# Reading a nanobody interface, one mutant at a time

Our starting design is a 113-residue nanobody that sits against a Cu(I)-responsive transcriptional regulator from Gammaproteobacteria, touching it with all three CDR loops.

Here is the target: MTTISDAASQLGVSPHTLRYYEKIKLIPPVAKSAAGRRNYSNNDIVHIQFIKRAQRMQFTLDEIKLLLDLDRSNAAPKPPARALVAEKLTAIEENLQELKQLKRDLTQMLDACVQSSESEVCPIIEGLKHAPSKEKSNDQTHN

And here is the starting binder: QVQLQESGGGLVQPGGSLRLSCAASGTTIGNRNLGWYRQAPGKERELVASIFFDGHTEYAESVEGRFTISRDNVKNTLYLQMNSLKPEDTAMYYCRDEDYDSWGQGTQVTVSS

Co-folded model of the target and the binder:
Amino acid sequence: MTTISDAASQLGVSPHTLRYYEKIKLIPPVAKSAAGRRNYSNNDIVHIQFIKRAQRMQFTLDEIKLLLDLDRSNAAPKPPARALVAEKLTAIEENLQELKQLKRDLTQMLDACVQSSESEVCPIIEGLKHAPSKEKSNDQTHN
Amino acid sequence: QVQLQESGGGLVQPGGSLRLSCAASGTTIGNRNLGWYRQAPGKERELVASIFFDGHTEYAESVEGRFTISRDNVKNTLYLQMNSLKPEDTAMYYCRDEDYDSWGQGTQVTVSS
């Protein structure tokens, strides 16, 4: 009884997105009525809501597929789910440290500018001309 | 609350180009299903371009090869680059963040000689 249009409206997505999720096998094929139209079950709706929540938590497509497989399996899901979340937390912590460093750098430039005289060179402009020596993420030299 | 603000519309001659922007506040647009829609007078709103949370893009057949959707996570902004514009591209253009069912106010694009 729940058409693709009804499901999309209920879930706050487009029918195009729902078809895409089937195409990339993020969701299994949705059952079809005798007339050949998609009929979304309550389980389909809950499944897609699960996907939306995982997206908001910054899980990638592959990570979401893994989580869905763990939910469907009779295997012990806690060790692999714990490992996945731990990796996500590590990545988040790294991003937080980078943002904290950026905040410190910008604060120093602003403070220097506020304390400089009008006749001095602008510390903000000069700081930007001398790019930070530390290069982010393209180099695997950390540790 | 999520808010979306479109800009960059205007009047342009056939064959011209415009770049639409959709600035988001109240959420980050990374890892989101986002889209551009358009509505010509007397017609229903139609999907023009999508960018999915995994980065894949899709386009309506009428604009494929001419339009490019992209996002800038630093500026928290969704873009639609529109090239080789035609009179039939004349419409009000809206951005949408599907994950929060949020729409922008729209920006008018008019293509006429």

Numbering runs sequentially along each chain, without an antibody scheme. The structures are all computed, so every effect on binding is a prediction rather than a measurement.

The binder's CDR2 lies across target helices bearing His16, Tyr20, Tyr21 and Leu61. CDR1 forms hydrogen bonds with the target's Tyr21 and the backbone of Gln55 and Phe59. CDR3 reaches from the target's Val13 and Ser14 to Gln55 and Arg56. We build each mutant on the best design so far and compare it with that design.

## 1. F53Q

We begin in CDR2, where the binder's Phe53 rests against the target's Tyr21, Leu26, Gln55, Leu61 and Ile64. F53Q is predicted to be unfavorable for binding, so we keep the starting design.

The glutamine makes hydrogen bonds to Gln55 and the Phe59 backbone and still meets Leu61, but it loses Tyr21, Leu26 and Ile64. Those bonds probably cannot repay the lost hydrophobic contact.

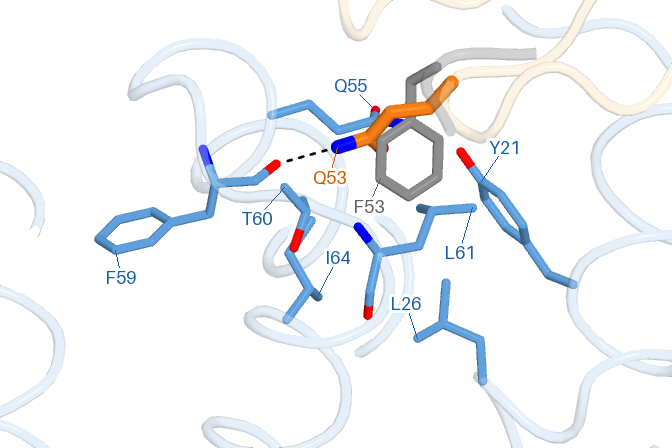
F53Q near target Tyr21, Gln55, Leu61 and Ile64, with the old side chain gray, the new one orange and target residues blue. Each close-up shows one of several predicted models, with close polar atoms joined by dashes; a bond that most other predictions lack is treated as absent in the text.

## 2. R32F and D54F

The binder's Arg32 sits near a like charge, the target's Arg56. Its Asp54 hydrogen-bonds to the target's Tyr20 and touches Leu61. R32F with D54F makes the nanobody bind better in the model, and we carry both forward.

Phe54 spreads across target Tyr20, Tyr21, Ile24 and Leu61, while Phe32 only grazes Gln55. Next door, binder Phe53 gives up Leu26 and Leu61. Covering a greasy patch and removing charge repulsion could both help, and we cannot separate them.

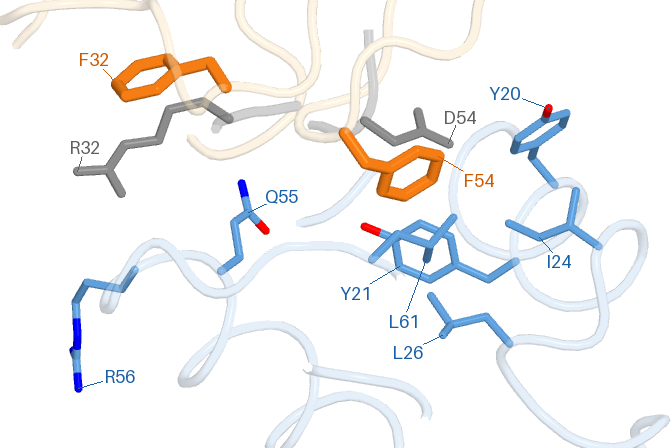
D54F and R32F with target Tyr20, Tyr21, Ile24, Leu61, Gln55 and Arg56.

## 3. F52E and E98L

The binder's Phe52 lies against the target's His16, Thr17 and Tyr20, and its Glu98 touches Ser14. For F52E with E98L, the predicted verdict is a large loss.

The mutant has no reliable placement, so we cannot read new contacts. Putting a carboxylate where a ring covers the helix is plausibly costly, though E98L may contribute.

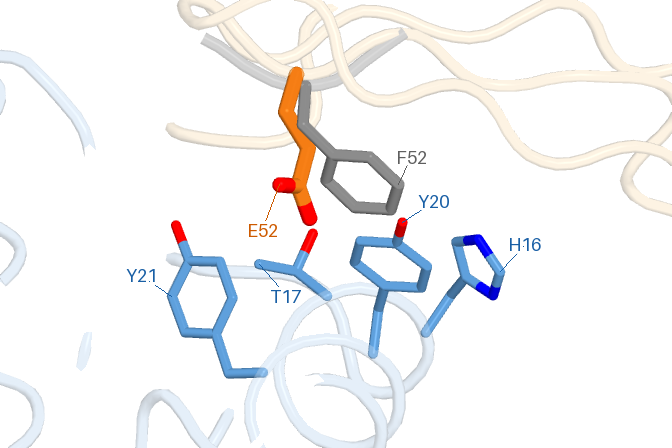
F52E overlaid on the earlier design's pose, beside target His16, Thr17 and Tyr20.

## 4. F54Y and H56P

Now take the binder's Phe54, on target Tyr20, Tyr21, Ile24 and Leu61, and its His56, hydrogen-bonded to Tyr20. With F54Y and H56P, predicted binding weakens sharply.

The model is unsure where this mutant sits. Proline cannot make histidine's hydrogen bond and may distort CDR2, while tyrosine's hydroxyl may fit the patch poorly.

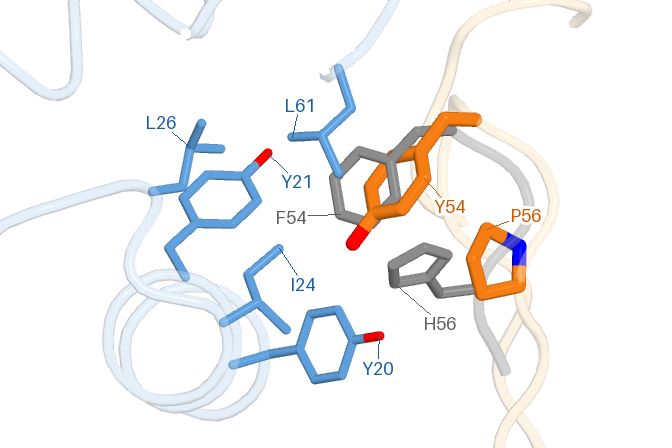
F54Y and H56P with target Tyr20, Tyr21, Ile24 and Leu61.

## 5. S50R and F52L

The binder's Ser50 hydrogen-bonds to the target's His16, which binder Phe52 also touches, along with Thr17 and Tyr20. Following S50R and F52L, this binder is expected to bind far more weakly.

No dependable complex emerges. Arginine may be too bulky for serine's place, and leucine, although hydrophobic, lacks the ring's flat face.

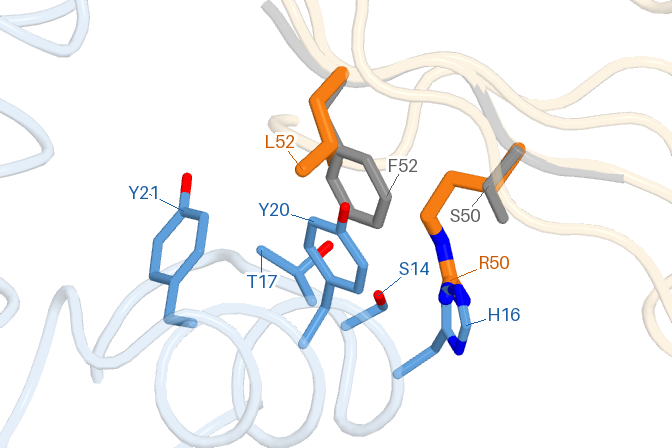
F52L and S50R laid onto the earlier design's pose, near target His16, Thr17 and Tyr20.

## 6. F52K and R96N

Here we replace the binder's Phe52, on target His16, Thr17 and Tyr20, together with Arg96, which just brushes the target's Ser14. F52K with R96N is predicted to be highly unfavorable for binding.

The arrangement is too uncertain to interpret. Since Arg96 makes so little contact, losing the ring is the likelier cause.

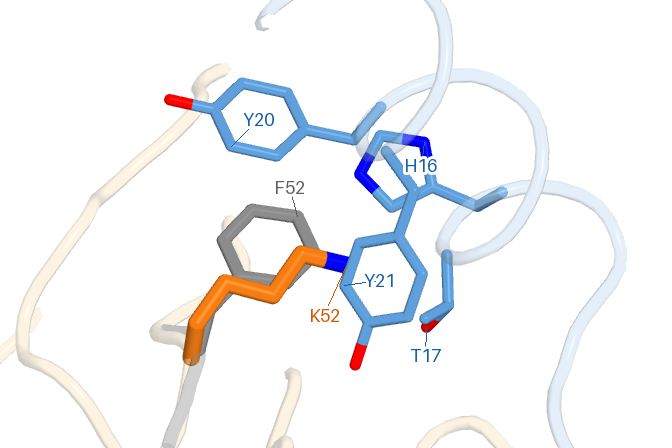
F52K overlaid on the earlier design's pose, with target His16, Thr17, Tyr20 and Tyr21.

## 7. F54Y and E58L

The binder's Glu58 hydrogen-bonds to the target's His16, touches Tyr20 and forms a salt bridge with Lys23. We replace it alongside Phe54, on the patch around target Ile24. F54Y with E58L makes the nanobody bind much worse in the prediction.

We get no trustworthy structure. Leucine can supply neither polar interaction, but tyrosine at 54 is also a suspect.

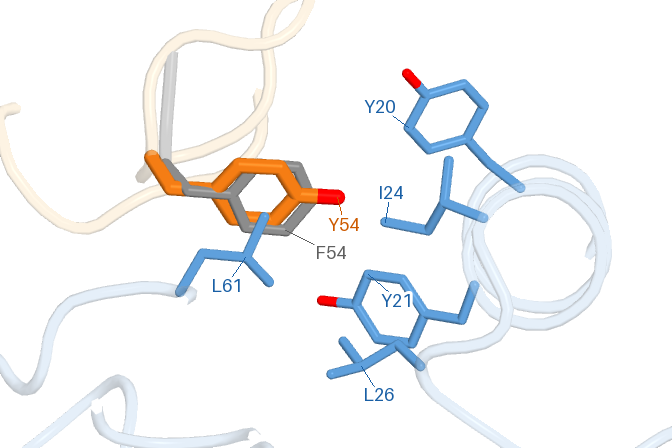
F54Y laid onto the earlier design's pose, among target Tyr20, Tyr21, Ile24 and Leu61.

## 8. S50I

This mutant changes only the binder's Ser50, hydrogen-bond partner of the target's His16. For S50I, the computed verdict is a loss.

Isoleucine merely skims target Ser14 and Thr17. Binder Phe52 trades His16 for Tyr21, and Glu58 loses its salt bridge to Lys23. CDR3 gains hydrogen bonds, but the branched side chain seems to unsettle its neighbors while adding little contact itself.

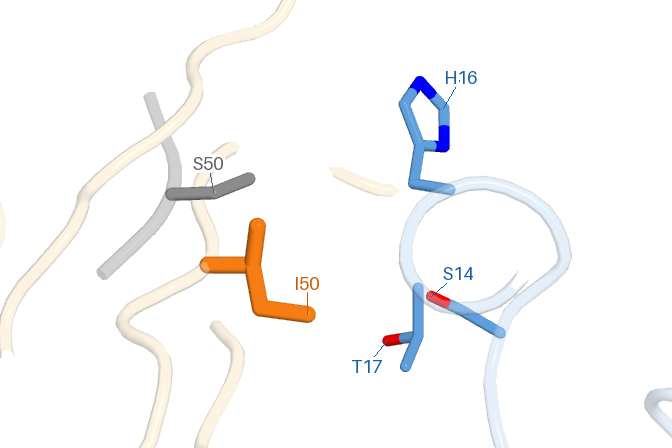
S50I beside target Ser14, His16 and Thr17.

## 9. F52M and R96M

We return to the binder's Phe52, over target His16, Thr17 and Tyr20, and Arg96, at the edge of Ser14. With F52M and R96M, modeled binding weakens greatly.

The mutant cannot be placed with any assurance. Methionine is greasy but flexible, which hints that shape matters at 52, although we have also changed 96.

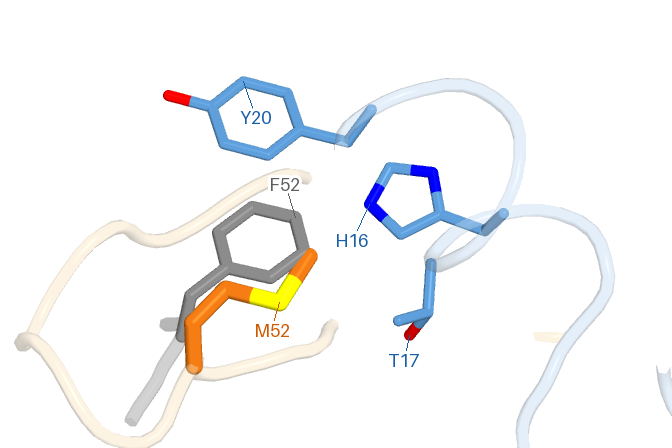
F52M with target His16, Thr17 and Tyr20.

## 10. F54D and D99F

The binder's Phe54, on target Tyr20, Tyr21, Ile24 and Leu61, reverts to aspartate. Its Asp99, hydrogen-bonded to the target's Gln55, becomes phenylalanine. Following F54D and D99F, this binder is predicted to bind more weakly.

Asp54 regains its hydrogen bond to Tyr20 but leaves Tyr21 and Ile24, while Phe99 leans on target Lys52 and Arg56. Binder Ser50 and His56 lose their hydrogen bonds too. Uncovering the hydrophobic patch is a reasonable explanation, but it leaves the effect of Phe99 unknown.

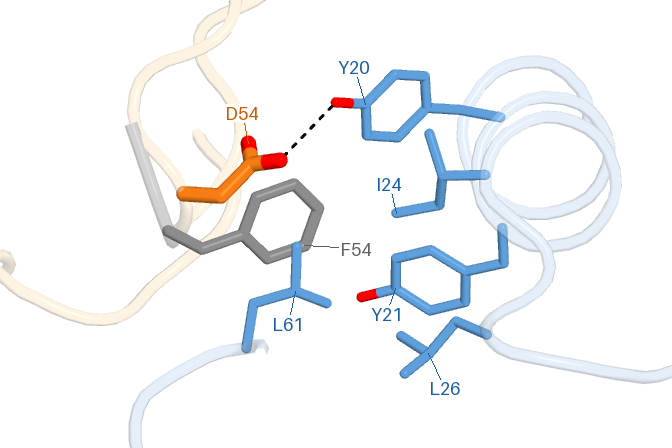
F54D near target Tyr20, Tyr21, Ile24 and Leu61.

## 11. F54Q and H56Y

Both binder residues here meet the target's Tyr20: Phe54 as part of its hydrophobic patch, and His56 through a hydrogen bond. F54Q with H56Y is computed to be strongly unfavorable for binding.

The geometry is left in doubt. Glutamine probably covers the patch less well, and the larger tyrosine may not reproduce histidine's bond.

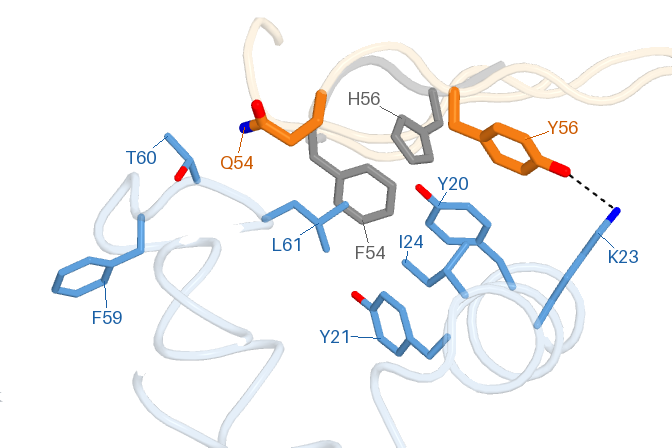
F54Q and H56Y with target Tyr20, Tyr21, Lys23, Ile24 and Leu61.

## 12. N33K and F52I

The binder's Asn33 hydrogen-bonds to the target's Tyr21, while Phe52 covers His16, Thr17 and Tyr20. N33K with F52I makes the nanobody bind far worse, by prediction.

There is no credible pose to inspect. Lysine may be too long for asparagine's bond, and isoleucine is another nonaromatic substitute at 52.

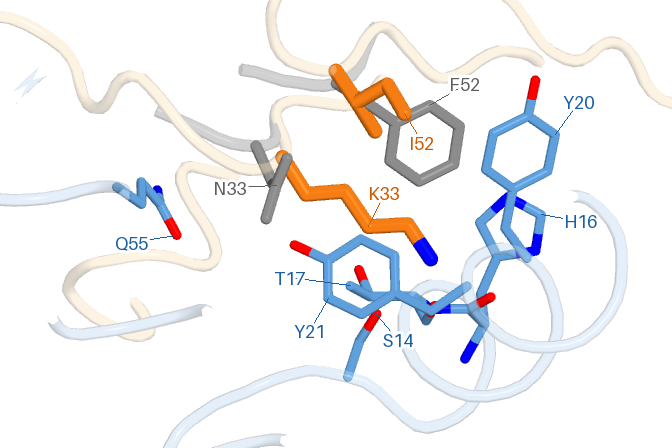
F52I and N33K overlaid on the earlier design's pose, near target His16, Thr17, Tyr20 and Tyr21.

## 13. R96W and D99L

In CDR3, the binder's Arg96 scarcely reaches the target's Ser14, and Asp99 hydrogen-bonds to Gln55. For R96W with D99L, the predicted verdict is a gain, and this becomes the best design so far.

Trp96 settles against target Val13 and Ser14. Leu99 lies along Lys52, Gln55 and Arg56, whose side chains offer hydrocarbon stems despite their polar tips. Binder Phe52 picks up Tyr21 and Phe53 recovers Leu61, while Ser50 and Glu58 lose their hydrogen bonds to His16. Broader nonpolar contact probably outweighs those losses, but the credit belongs to the pair.

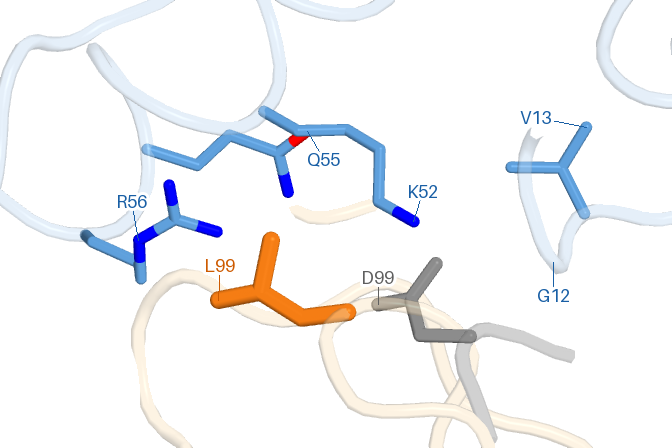
D99L with target Lys52, Gln55 and Arg56.

## 14. N31T and F53E

The binder's Asn31 hydrogen-bonds to the backbone of target Gln55 and Phe59 and touches Gln58. Its Phe53 contacts Gln55, Leu61 and Ile64. With N31T and F53E, expected binding weakens drastically.

The model finds no convincing fit. Threonine may fall short of the backbone, and glutamate brings charge to a site where even neutral glutamine is predicted to hurt.

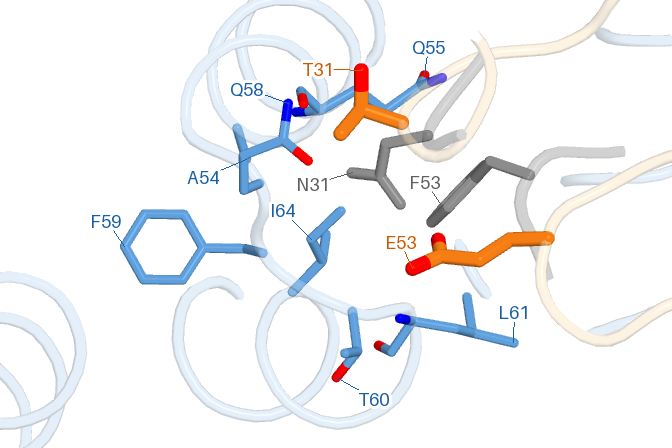
N31T and F53E laid onto the earlier design's pose, near target Gln55, Gln58, Phe59, Leu61 and Ile64.

## 15. F53L and F54Q

These adjacent binder rings share the target's Leu61. Phe53 also meets Gln55 and Ile64, and Phe54 meets Tyr20, Tyr21 and Ile24. Following F53L and F54Q, this binder is predicted to bind much more weakly.

Its position is unresolved. Removing both rings probably strips away too much hydrophobic contact, though we cannot say how leucine would fare alone.

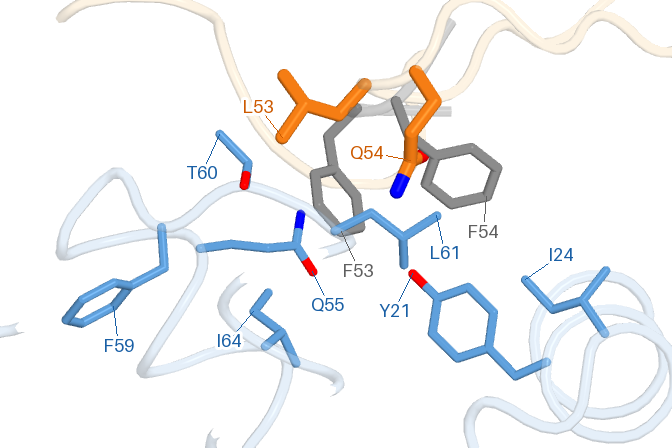
F53L and F54Q overlaid on the earlier design's pose, with target Tyr21, Ile24, Gln55, Leu61 and Ile64.

## 16. F32S

The binder's Phe32 makes only glancing contact with the target's Gln55. F32S is predicted to be favorable for binding, and we carry it forward.

Serine touches Gln55 just as lightly, so the contacts do not explain the gain. We do learn that this design has no need for a ring at 32.

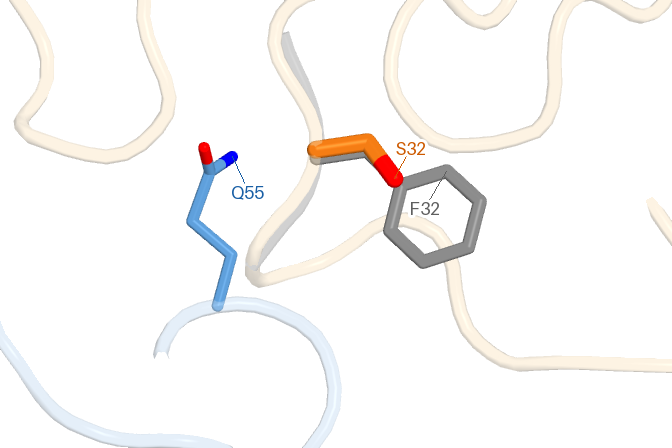
F32S beside target Gln55.

## 17. N33G and F54Y

The binder's Asn33 hydrogen-bonds to the target's Tyr21, which Phe54 touches along with Tyr20, Ile24 and Leu61. N33G with F54Y makes the nanobody bind far worse in the model.

No well-supported complex results. Glycine removes the bonding side chain and may loosen CDR1. Tyrosine at 54 accompanies a large predicted loss with every partner tried, which casts suspicion on its hydroxyl without isolating it.

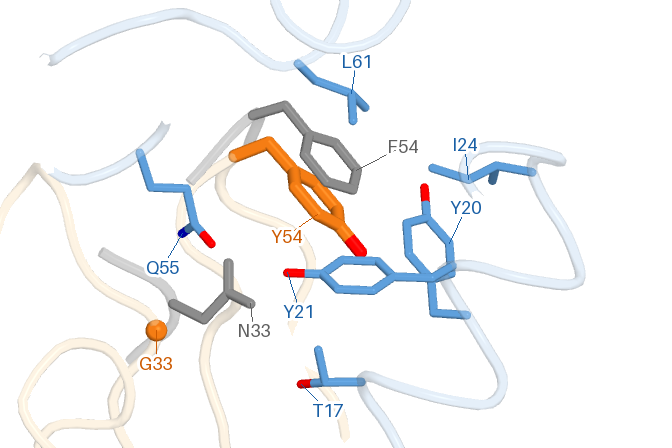
F54Y and N33G with target Tyr20, Tyr21, Ile24 and Leu61.

## What this target wants

The best design overall is mutant 16, which differs from the start by R32S, D54F, R96W and D99L. It is predicted to bind far better than the start, and its interface is modeled with confidence.

Here is its sequence: QVQLQESGGGLVQPGGSLRLSCAASGTTIGNSNLGWYRQAPGKERELVASIFFFGHTEYAESVEGRFTISRDNVKNTLYLQMNSLKPEDTAMYYCWDELYDSWGQGTQVTVSS

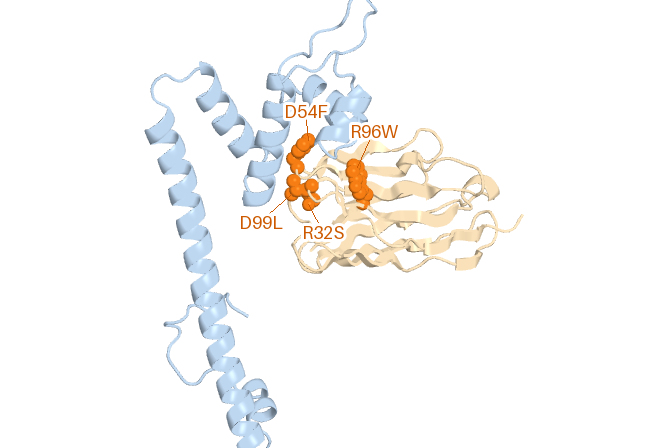
The final complex, with the target pale blue, the binder pale orange and the side chains that differ from the start as orange spheres.

The predictions favor a run of phenylalanines in CDR2. Binder Phe52 covers the target's His16, Thr17, Tyr20 and Tyr21; Phe53 meets Gln55, Leu61 and Ile64; and Phe54 spans Tyr20, Tyr21, Ile24 and Leu61. Every mutant replacing one of these rings fares worse, though only Phe53 is tested alone.

In CDR3, they favor Trp96 and Leu99 together, with tryptophan against the target's Gly12, Val13 and Ser14, and leucine along Lys52, Gln55 and Arg56. Around this hydrophobic core, the best design keeps polar binder residues: Asn31 bonding to the backbone of target Gln55 and Phe59, Asn33 to Tyr21, His56 to Tyr20, and Glu98 to Thr17 and the Ser14 backbone.

The predictions argue against polar, charged or aliphatic substitutes for the CDR2 rings, and probably against tyrosine at 54. They also discourage added bulk where it finds little to touch: at binder positions 32 and 50, a small serine is preferred.